# Interface mutations in a minibinder against phosphoglycerate mutase

## The starting design

The starting design is a 65-residue minibinder that lays two helices across a largely helical surface of its target, 2,3-bisphosphoglycerate-dependent phosphoglycerate mutase. Every structure, and every gain, loss or lack of change in binding, is computed rather than measured.

Target sequence: MTRKLVLLRHGQSQWNLDNRFTGWVDVDLTEQGRQEAAAAGKLMKDEGLQFDVAYTSVLKRAIHTLQGALKELDQDWLPVHKSWRLNERHYGGLQGLDKAETAAKHGEEQVKIWRRSYDIPPPAMDVTDPGHPGHDRRYATLDRNALPGTESLATTLVRVLPYWHDAIAPQLKAGQTVLVTAHGNSLRALYKYLNDISNAQILELNIPTGIPLLFELDDNLQVQSYRYLGDPEAAKRAAEAVANQGKAK

Starting binder sequence: SEEEIADEVKRVLAAAGDIGFLRKAAKFLRREFEDNDAVKELFDRFDLDQEEGLRELREYVRENR

The two are predicted to dock like this:
């Protein structure tokens, strides 16, 4: 019997709509984002999925997406675990800036490097900045050296993986069906690890909001198959729209 | 920093529950961070092709968290 893991990227947030770098800023879903969460729940219900446990970040857009999906599944009672390790990539000093403001400050070529590089982070937010996670009570019990002032995709990946091994993988090994609702970059990190894909390949991967990605794993958690739920062409178009949104600007 | 990345690498390795997961994690992270001197120094201490080397790596990272 295969182990089942579903990855779900949160629905549209207000700063996705406004075209701002979000990262660890706790921006909520738009109404469209809430509708995407409900549609994701319906897709999972139509697939006949029933979850035993769910994992998400400590950012409300992911938490609210999970809640909306669980409502449609009639699984509001599900155990839910939240961890900072599933938070989106931290965008450092760019958080809150739109593309025009960022390009004006740092130049268009520099913005391309930050958007398209695997291991080059944006400028760090200083530890004394009030917006630095070290000043946020949700992170107050965490090791100060673990909290980022900025991240690349690579450093996002390396802080996600302890949570995969400590919390998520044991449930899958025990035969539990698991839902992970998180963010574009943190889910890409898990995808890269599970499928062992290259740094170049992960840069081309675009995870659409609101479309569940179902993995079937063997007893050793090796990926046997994965697919987006619902219409495959709709998932392809949604992923292309994410890719082209970066180019259209 | 290179040291902060190495610290997270150690956390991943300490968290890997069995030798198969440890082998996968070590192989992946060594390749991902091959240009990071702190990570390279960590992995170079152990024979990762051998189960005993992997067990020694795991004990080292758990003792040196």
């Amino acid at each position: 019997m295969t182990r089942k893991l579903v990855l779900l990227r949160h629905g549209q947030s207000q700063w996705n709509l406004d075209n701002r770098f979000t990262g660890w800023v706790d921006v909520d879903l738009t109404e469209q984002g809430r509708q995407e969460a409900a549609a994701a729940g319906k897709l999972m219900k139509d697939e006949g999925l029933q979850f035993d446990v769910a994992y998400t970040s400590v950012l409300k857009r992911a938490i609210h997406t999970l809640q909306g999906a669980l409502k449609e599944l009639d699984q509001d009672w599900l155990p839910v675990h939240k961890s900072w390790r599933l938070n989106e990539r931290h965008y450092g000093g760019l958080q809150g800036l739109d593309k025009a403001e960022t390009a004006a400050k740092h130049g268009e070529e520099q913005v391309k490097i930050w958007r398209r590089s695997y291991d080059i982070p944006p400028p760090a937010m200083d530890v004394t900045d009030p917006g630095h996670p070290g000043h946020d009570r949700r992170y107050a019990t965490l090791d100060r050296n673990a909290l980022p002032g900025t991240e690349s995709l690579a450093t996002t990946l390396v802080r996600v993986l302890p949570y995969w091994h400590d919390a998520i993988a044991p449930q899958l090994k025990a035969g539990q069906t698991v839902l992970v609702t998180a963010h574009g970059n943190s889910l890409r990190a898990l995808y890269k690890y599970l499928n062992d894909i290259s740094n170049a390949q992960i840069l081309e991967l675009n995870i659409p909001t609101g479309i569940p990605l179902l993995f079937e794993l063997d007893d050793n958690l090796q990926v046997q198959s994965y697919r987006y739920l619902g219409d495959p062409e709709a998932a392809k178009r949604a992923a292309e729209a994410v890719a082209n949104q970066g180019k259209a600007k | 920093s290179e040291e902060e990345i190495a610290d997270e690498v150690k956390r991943v390795l300490a968290a890997a529950g069995d030798i198969g997961f440890l082998r996968k994690a070590a192989k992946f992270l060594r390749r991902e961070f091959e240009d990071n001197d702190a990570v390279k120094e960590l992995f170079d201490r152990f024979d990762l092709d051998q189960e005993e080397g992997l067990r020694e790596l795991r004990e080292y990272v758990r003792e040196n968290r």

On binder helix 1, I5 rests on target T155, V12 on L161 and P162, and A15 on H165 and D166. Binder E8 forms a salt bridge with target R85, and D18, in the following loop, pairs with target K173. Helix 2 presses F21, F28 and F33 against the target, while its K24, R31 and E32 supply polar contacts. All mutations are in the binder, and residues numbered above 65 belong to the target. Each round modifies the incumbent, the best design so far.

## Polar and apolar contacts along both helices

Round 1 combines E8Q with K24R and is predicted to weaken binding. Q8 reduces the salt bridge with target R85 to a neutral hydrogen bond and keeps its packing on V158 but not R159. K24 packs on target Y193 and hydrogen-bonds to its backbone, whereas the longer R24 reaches the backbones of L194 and L221 instead. Either change could be responsible, and the starting design remains the incumbent.

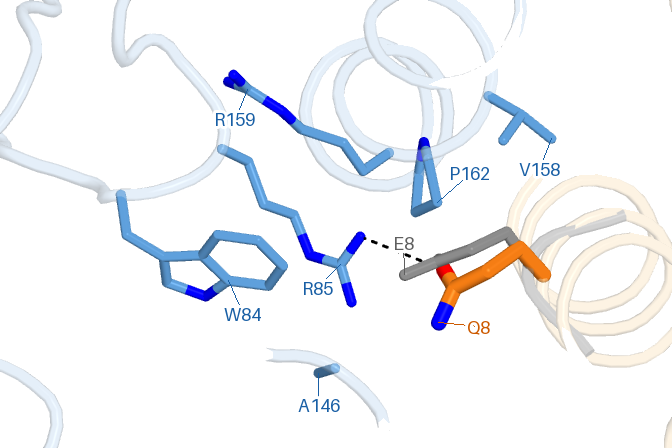
E8Q is shown near target R85, V158 and R159, with the old side chain gray, the new one orange and target residues blue. In every panel, a dashed line is a polar contact in that particular model; the description keeps to bonds found in a majority of the models.

In round 2, K24F and F33S are predicted to weaken binding greatly. Phenylalanine cannot reproduce the K24 hydrogen bond to target Y193, and serine offers little to replace the F33 ring on target A154 and V158. The variant has no reliable placement on the target, so these explanations are inferred from the old contacts.

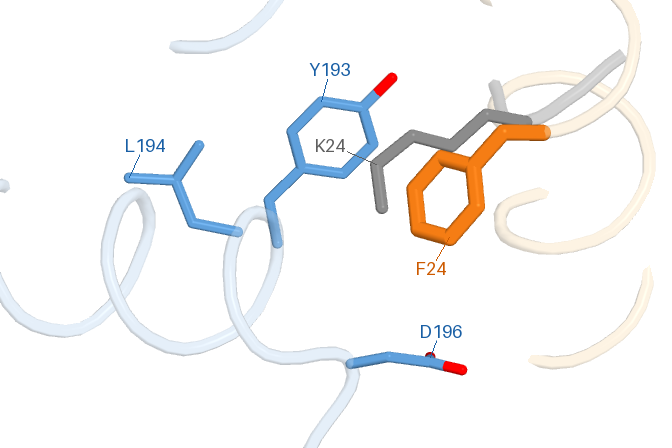
K24F is shown beside target Y193, L194 and D196, with the variant overlaid on the incumbent's pose.

Round 3 introduces V12F and F33D, for a large predicted weakening of binding. The new contacts are uncertain because the variant cannot be positioned with confidence. A ring may be too bulky where V12 meets target L161 and P162, and aspartate would bring a charge to the apolar patch under F33.

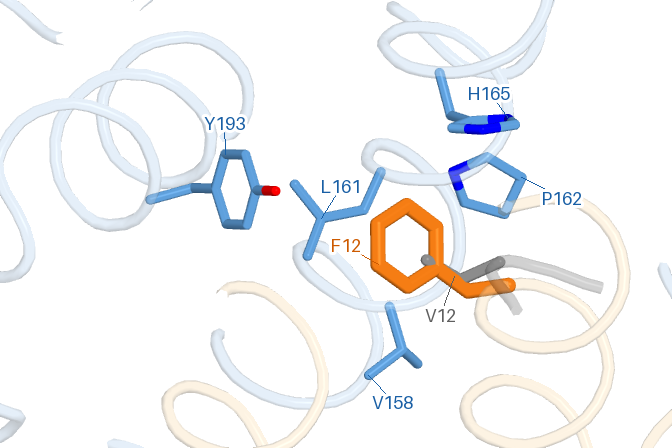
V12F is shown among target V158, L161, P162, H165 and Y193.

E4N and F28E, in round 4, are predicted to weaken binding sharply, and the binding geometry is unresolved. In the incumbent, E4 only grazes target N145, while F28 lies against L157, L161, K192 and Y193. The cost of burying a carboxylate beside the two leucines is the likelier cause, although neither mutation is tested alone.

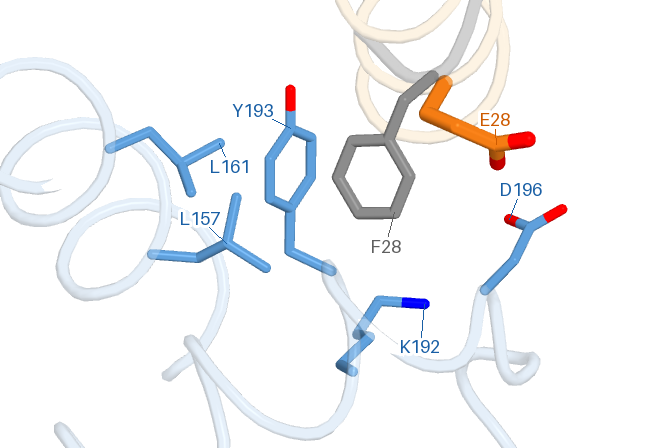
F28E is shown with target L157, L161, K192 and Y193, with the variant overlaid on the incumbent's pose.

## Helix 1 and the surface around target R85

Round 5 pairs R11I with R31H, which together are predicted to weaken binding. I11 keeps the packing on target P162 and removes a positive charge close to R85, a seemingly favorable exchange. On helix 2, however, H31 gives up the salt bridge to target D196 and finds no lasting partner. Binder E8 also loses its packing on target R159. These losses may outweigh both the charge relief and a new contact between binder A16 and target H165.

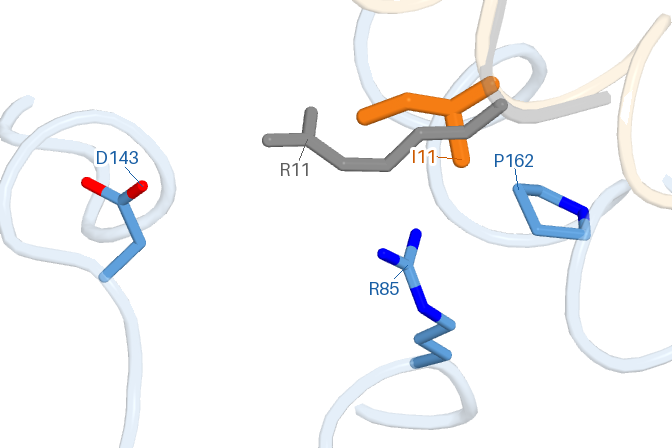
R11I is shown near target R85, D143 and P162.

With I5M and A25L in round 6, predicted binding weakens greatly. Methionine lengthens the side chain resting on target T155, and leucine enlarges a helix 2 residue that only skims H165 and Y193. Crowding is plausible, but no dependable model of the complex is available to confirm it.

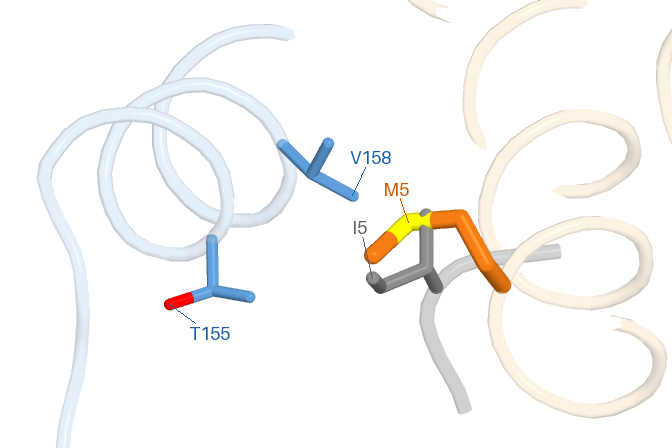
I5M is shown beside target T155 and V158.

Round 7 makes R11F and A16T and is predicted to weaken binding markedly. F11 leaves target P162 for N145, while T16, in the loop, exchanges a marginal contact with H165 for one with D166. Binder E8 again loses its packing on target R159. These modest shifts do not readily explain so large an effect.

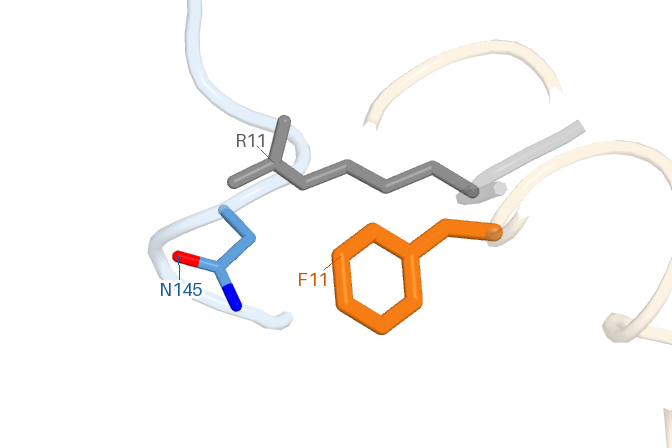
R11F is shown near target N145, with the incumbent overlaid on the variant's pose.

The round 8 mutations, E8F and D18W, are predicted to weaken binding severely. Both replace an acid with a large aromatic group, ruling out the salt bridges to target R85 and K173. No trustworthy pose emerges, which suggests that one or both charge pairs help to locate the binder, or that the rings do not fit.

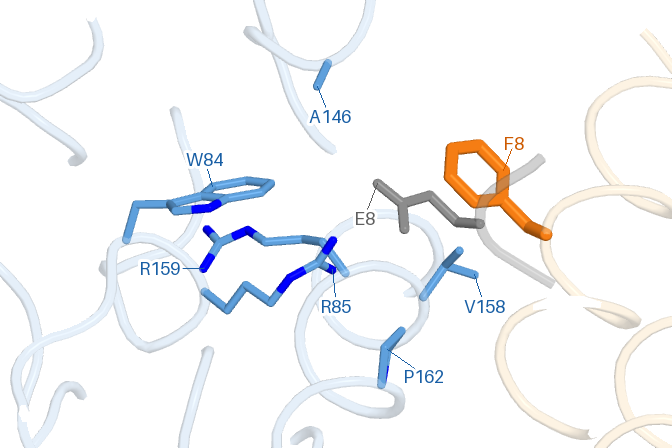
E8F is shown among target W84, R85, V158 and R159.

In round 9, E8D with K24R is predicted to weaken binding by a wide margin. Although both charges are conserved, the binder adopts a different pose. D8 packs on and hydrogen-bonds to target T155 instead of pairing with R85, and R24 leaves Y193 for a salt bridge with D166. Side-chain length and shape thus appear to matter as well as charge.

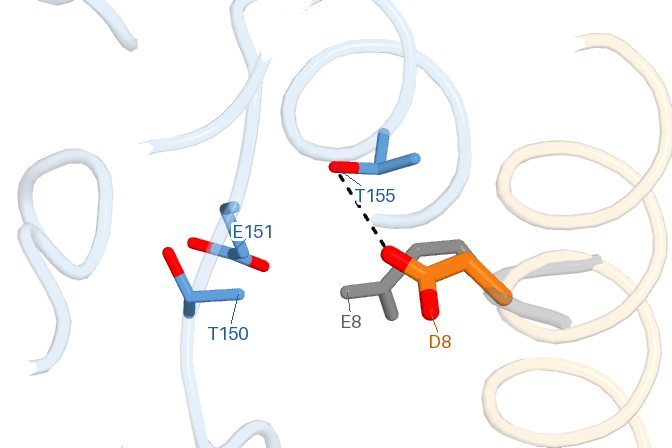
E8D is shown near target T150, E151 and T155, with the incumbent overlaid on the variant's pose.

Round 10 applies I5V and E8N to the starting design and is predicted to strengthen binding. The smaller V5 only brushes target T155 and V158. N8 replaces the salt bridge to R85 with a hydrogen bond but, unlike Q8 in round 1, retains packing on both V158 and R159. Binder F21 also gains a contact with target N220. The contacts offer no clear cause for the improvement, and both mutations pass into the new incumbent.

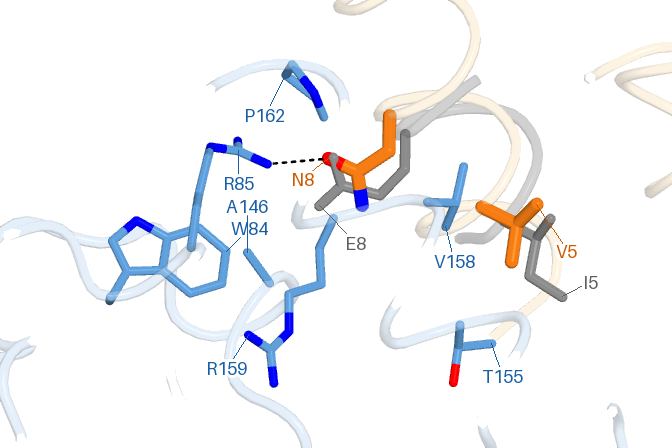
E8N and I5V are shown with target R85, T155, V158 and R159.

## The surface from target L161 to K173

In round 11, N8D and F21I are predicted to weaken binding greatly. D8 forms a salt bridge with target R85 but loses the packing on R159. Whereas F21 lies against target K173, N220 and L221, I21 makes only glancing contacts. Binder A15 also loses its contact with target D166, and K24 its hydrogen bond to Y193, suggesting a wider loosening that the restored charge pair cannot offset.

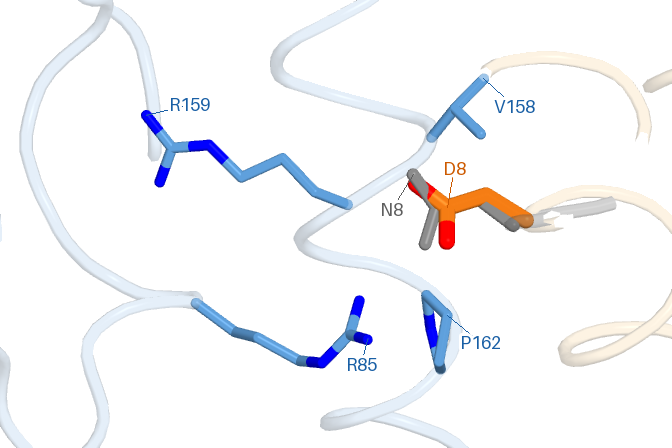
N8D is shown near target R85, V158, R159 and P162.

V12M and L29I follow in round 12, with a steep predicted weakening of binding. M12 keeps the valine's contacts with target L161, P162 and H165 and extends to Y193. On helix 2, I29 retains a faint contact with target V158 but not L161, and binder R31 now approaches the like-charged target K192. The longer methionine may disturb the seating of the helices despite touching more of the target.

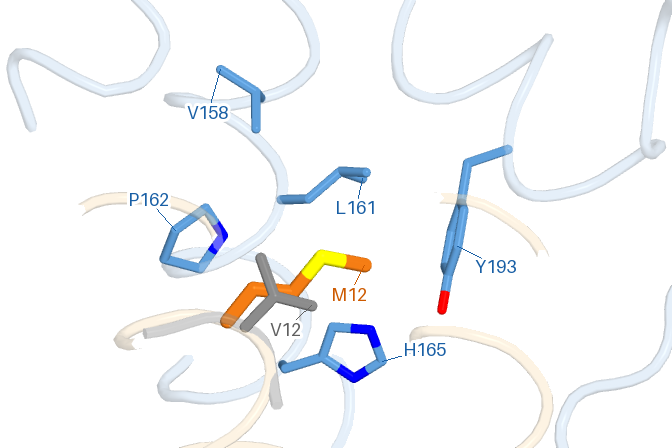
V12M is shown among target L161, P162, H165 and Y193.

Round 13 tests F21Y with E32I, and predicted binding is far weaker. Isoleucine can make neither the E32 hydrogen bond to target Y118 nor its salt bridge with K192, while tyrosine merely adds a hydroxyl to the ring at position 21. Loss of the glutamate is the more probable cause, but the variant's placement is too uncertain to settle this.

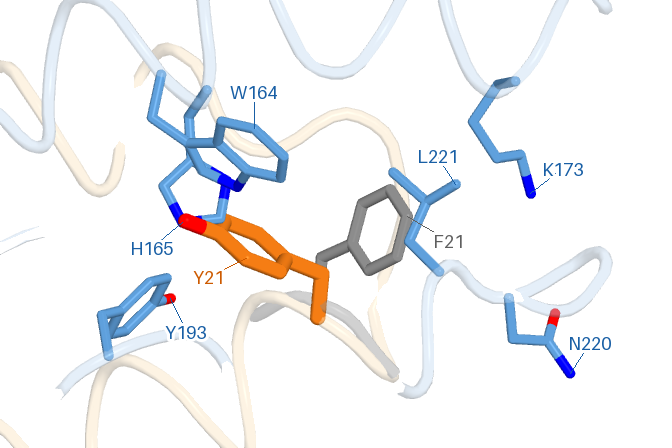
F21Y is shown with target H165, K173, N220 and L221, with the variant overlaid on the incumbent's pose.

F21E and F28L, in round 14, leave predicted binding essentially unchanged. E21 trades the ring's contacts for packing on target H165 and a salt bridge with K173. L28 stays hydrophobic and keeps target L157 and Y193, though not L161 or K192. Binder E32 gains a hydrogen bond to target N199, while R31 loses its salt bridge with D196 and nears K192. Gains and losses appear to cancel, and the incumbent is retained.

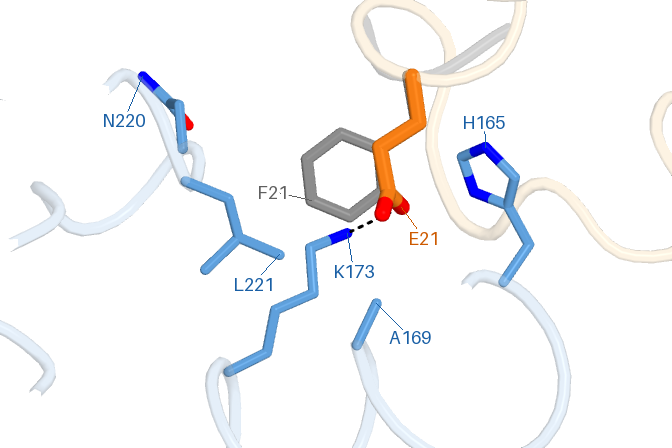
F21E is shown near target H165, K173, N220 and L221.

Round 15 combines N8E with V12T and is predicted to strengthen binding. E8 recovers the salt bridge with target R85 while still packing on V158 and R159. T12, close to valine in size and branching, stays on target L161 and P162 but no longer packs on H165, and binder V5 settles onto V158. The charge pair plausibly contributes, although its effect cannot be separated from that of threonine. Both mutations are kept.

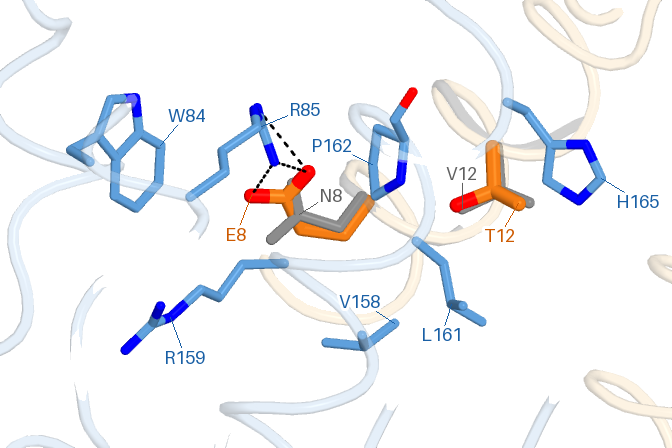
N8E and V12T are shown with target R85, V158, R159, L161 and P162.

## The complete interface

The best design overall is that of round 15. Because position 8 has returned to glutamate, it differs from the start only by I5V and V12T. It is predicted to bind far more strongly than the starting design, and its interface is modelled with confidence.

Final binder sequence: SEEEVADEVKRTLAAAGDIGFLRKAAKFLRREFEDNDAVKELFDRFDLDQEEGLRELREYVRENR

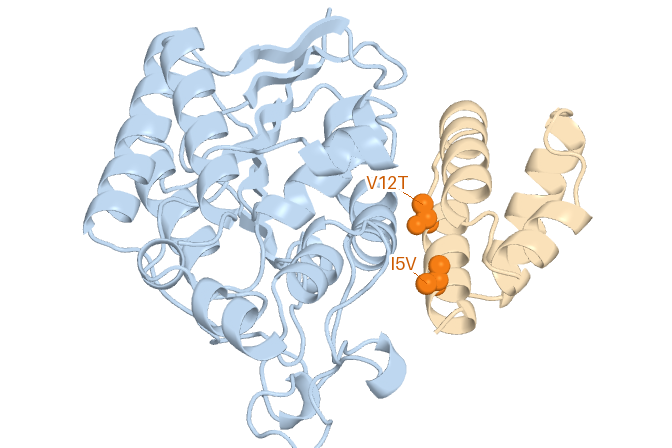
The final complex is shown with the target pale blue, the binder pale orange and the side chains that differ from the start as orange spheres.

On helix 1, the predictions favor compact, branched side chains: valine at position 5 against target V158, and threonine at 12 against L161 and P162. Position 8 is best served by a residue that engages target R85 while packing on both V158 and R159, as glutamate and asparagine do.

On helix 2, they favor hydrophobic groups at position 28, over target L157 and Y193, and at 33, over A154 and V158. Position 21 accommodates phenylalanine or, at least alongside F28L, a glutamate paired with target K173. Polar links complete the interface, joining binder D18 to target K173, K24 to the Y193 backbone, R31 to D196, and E32 to Y118 and K192.

The predictions disfavor designs that remove these links, enlarge position 12, put aspartate at 8, or place polar residues at 28 or 33. Because every round changes two positions, each preference is an inference from paired mutations.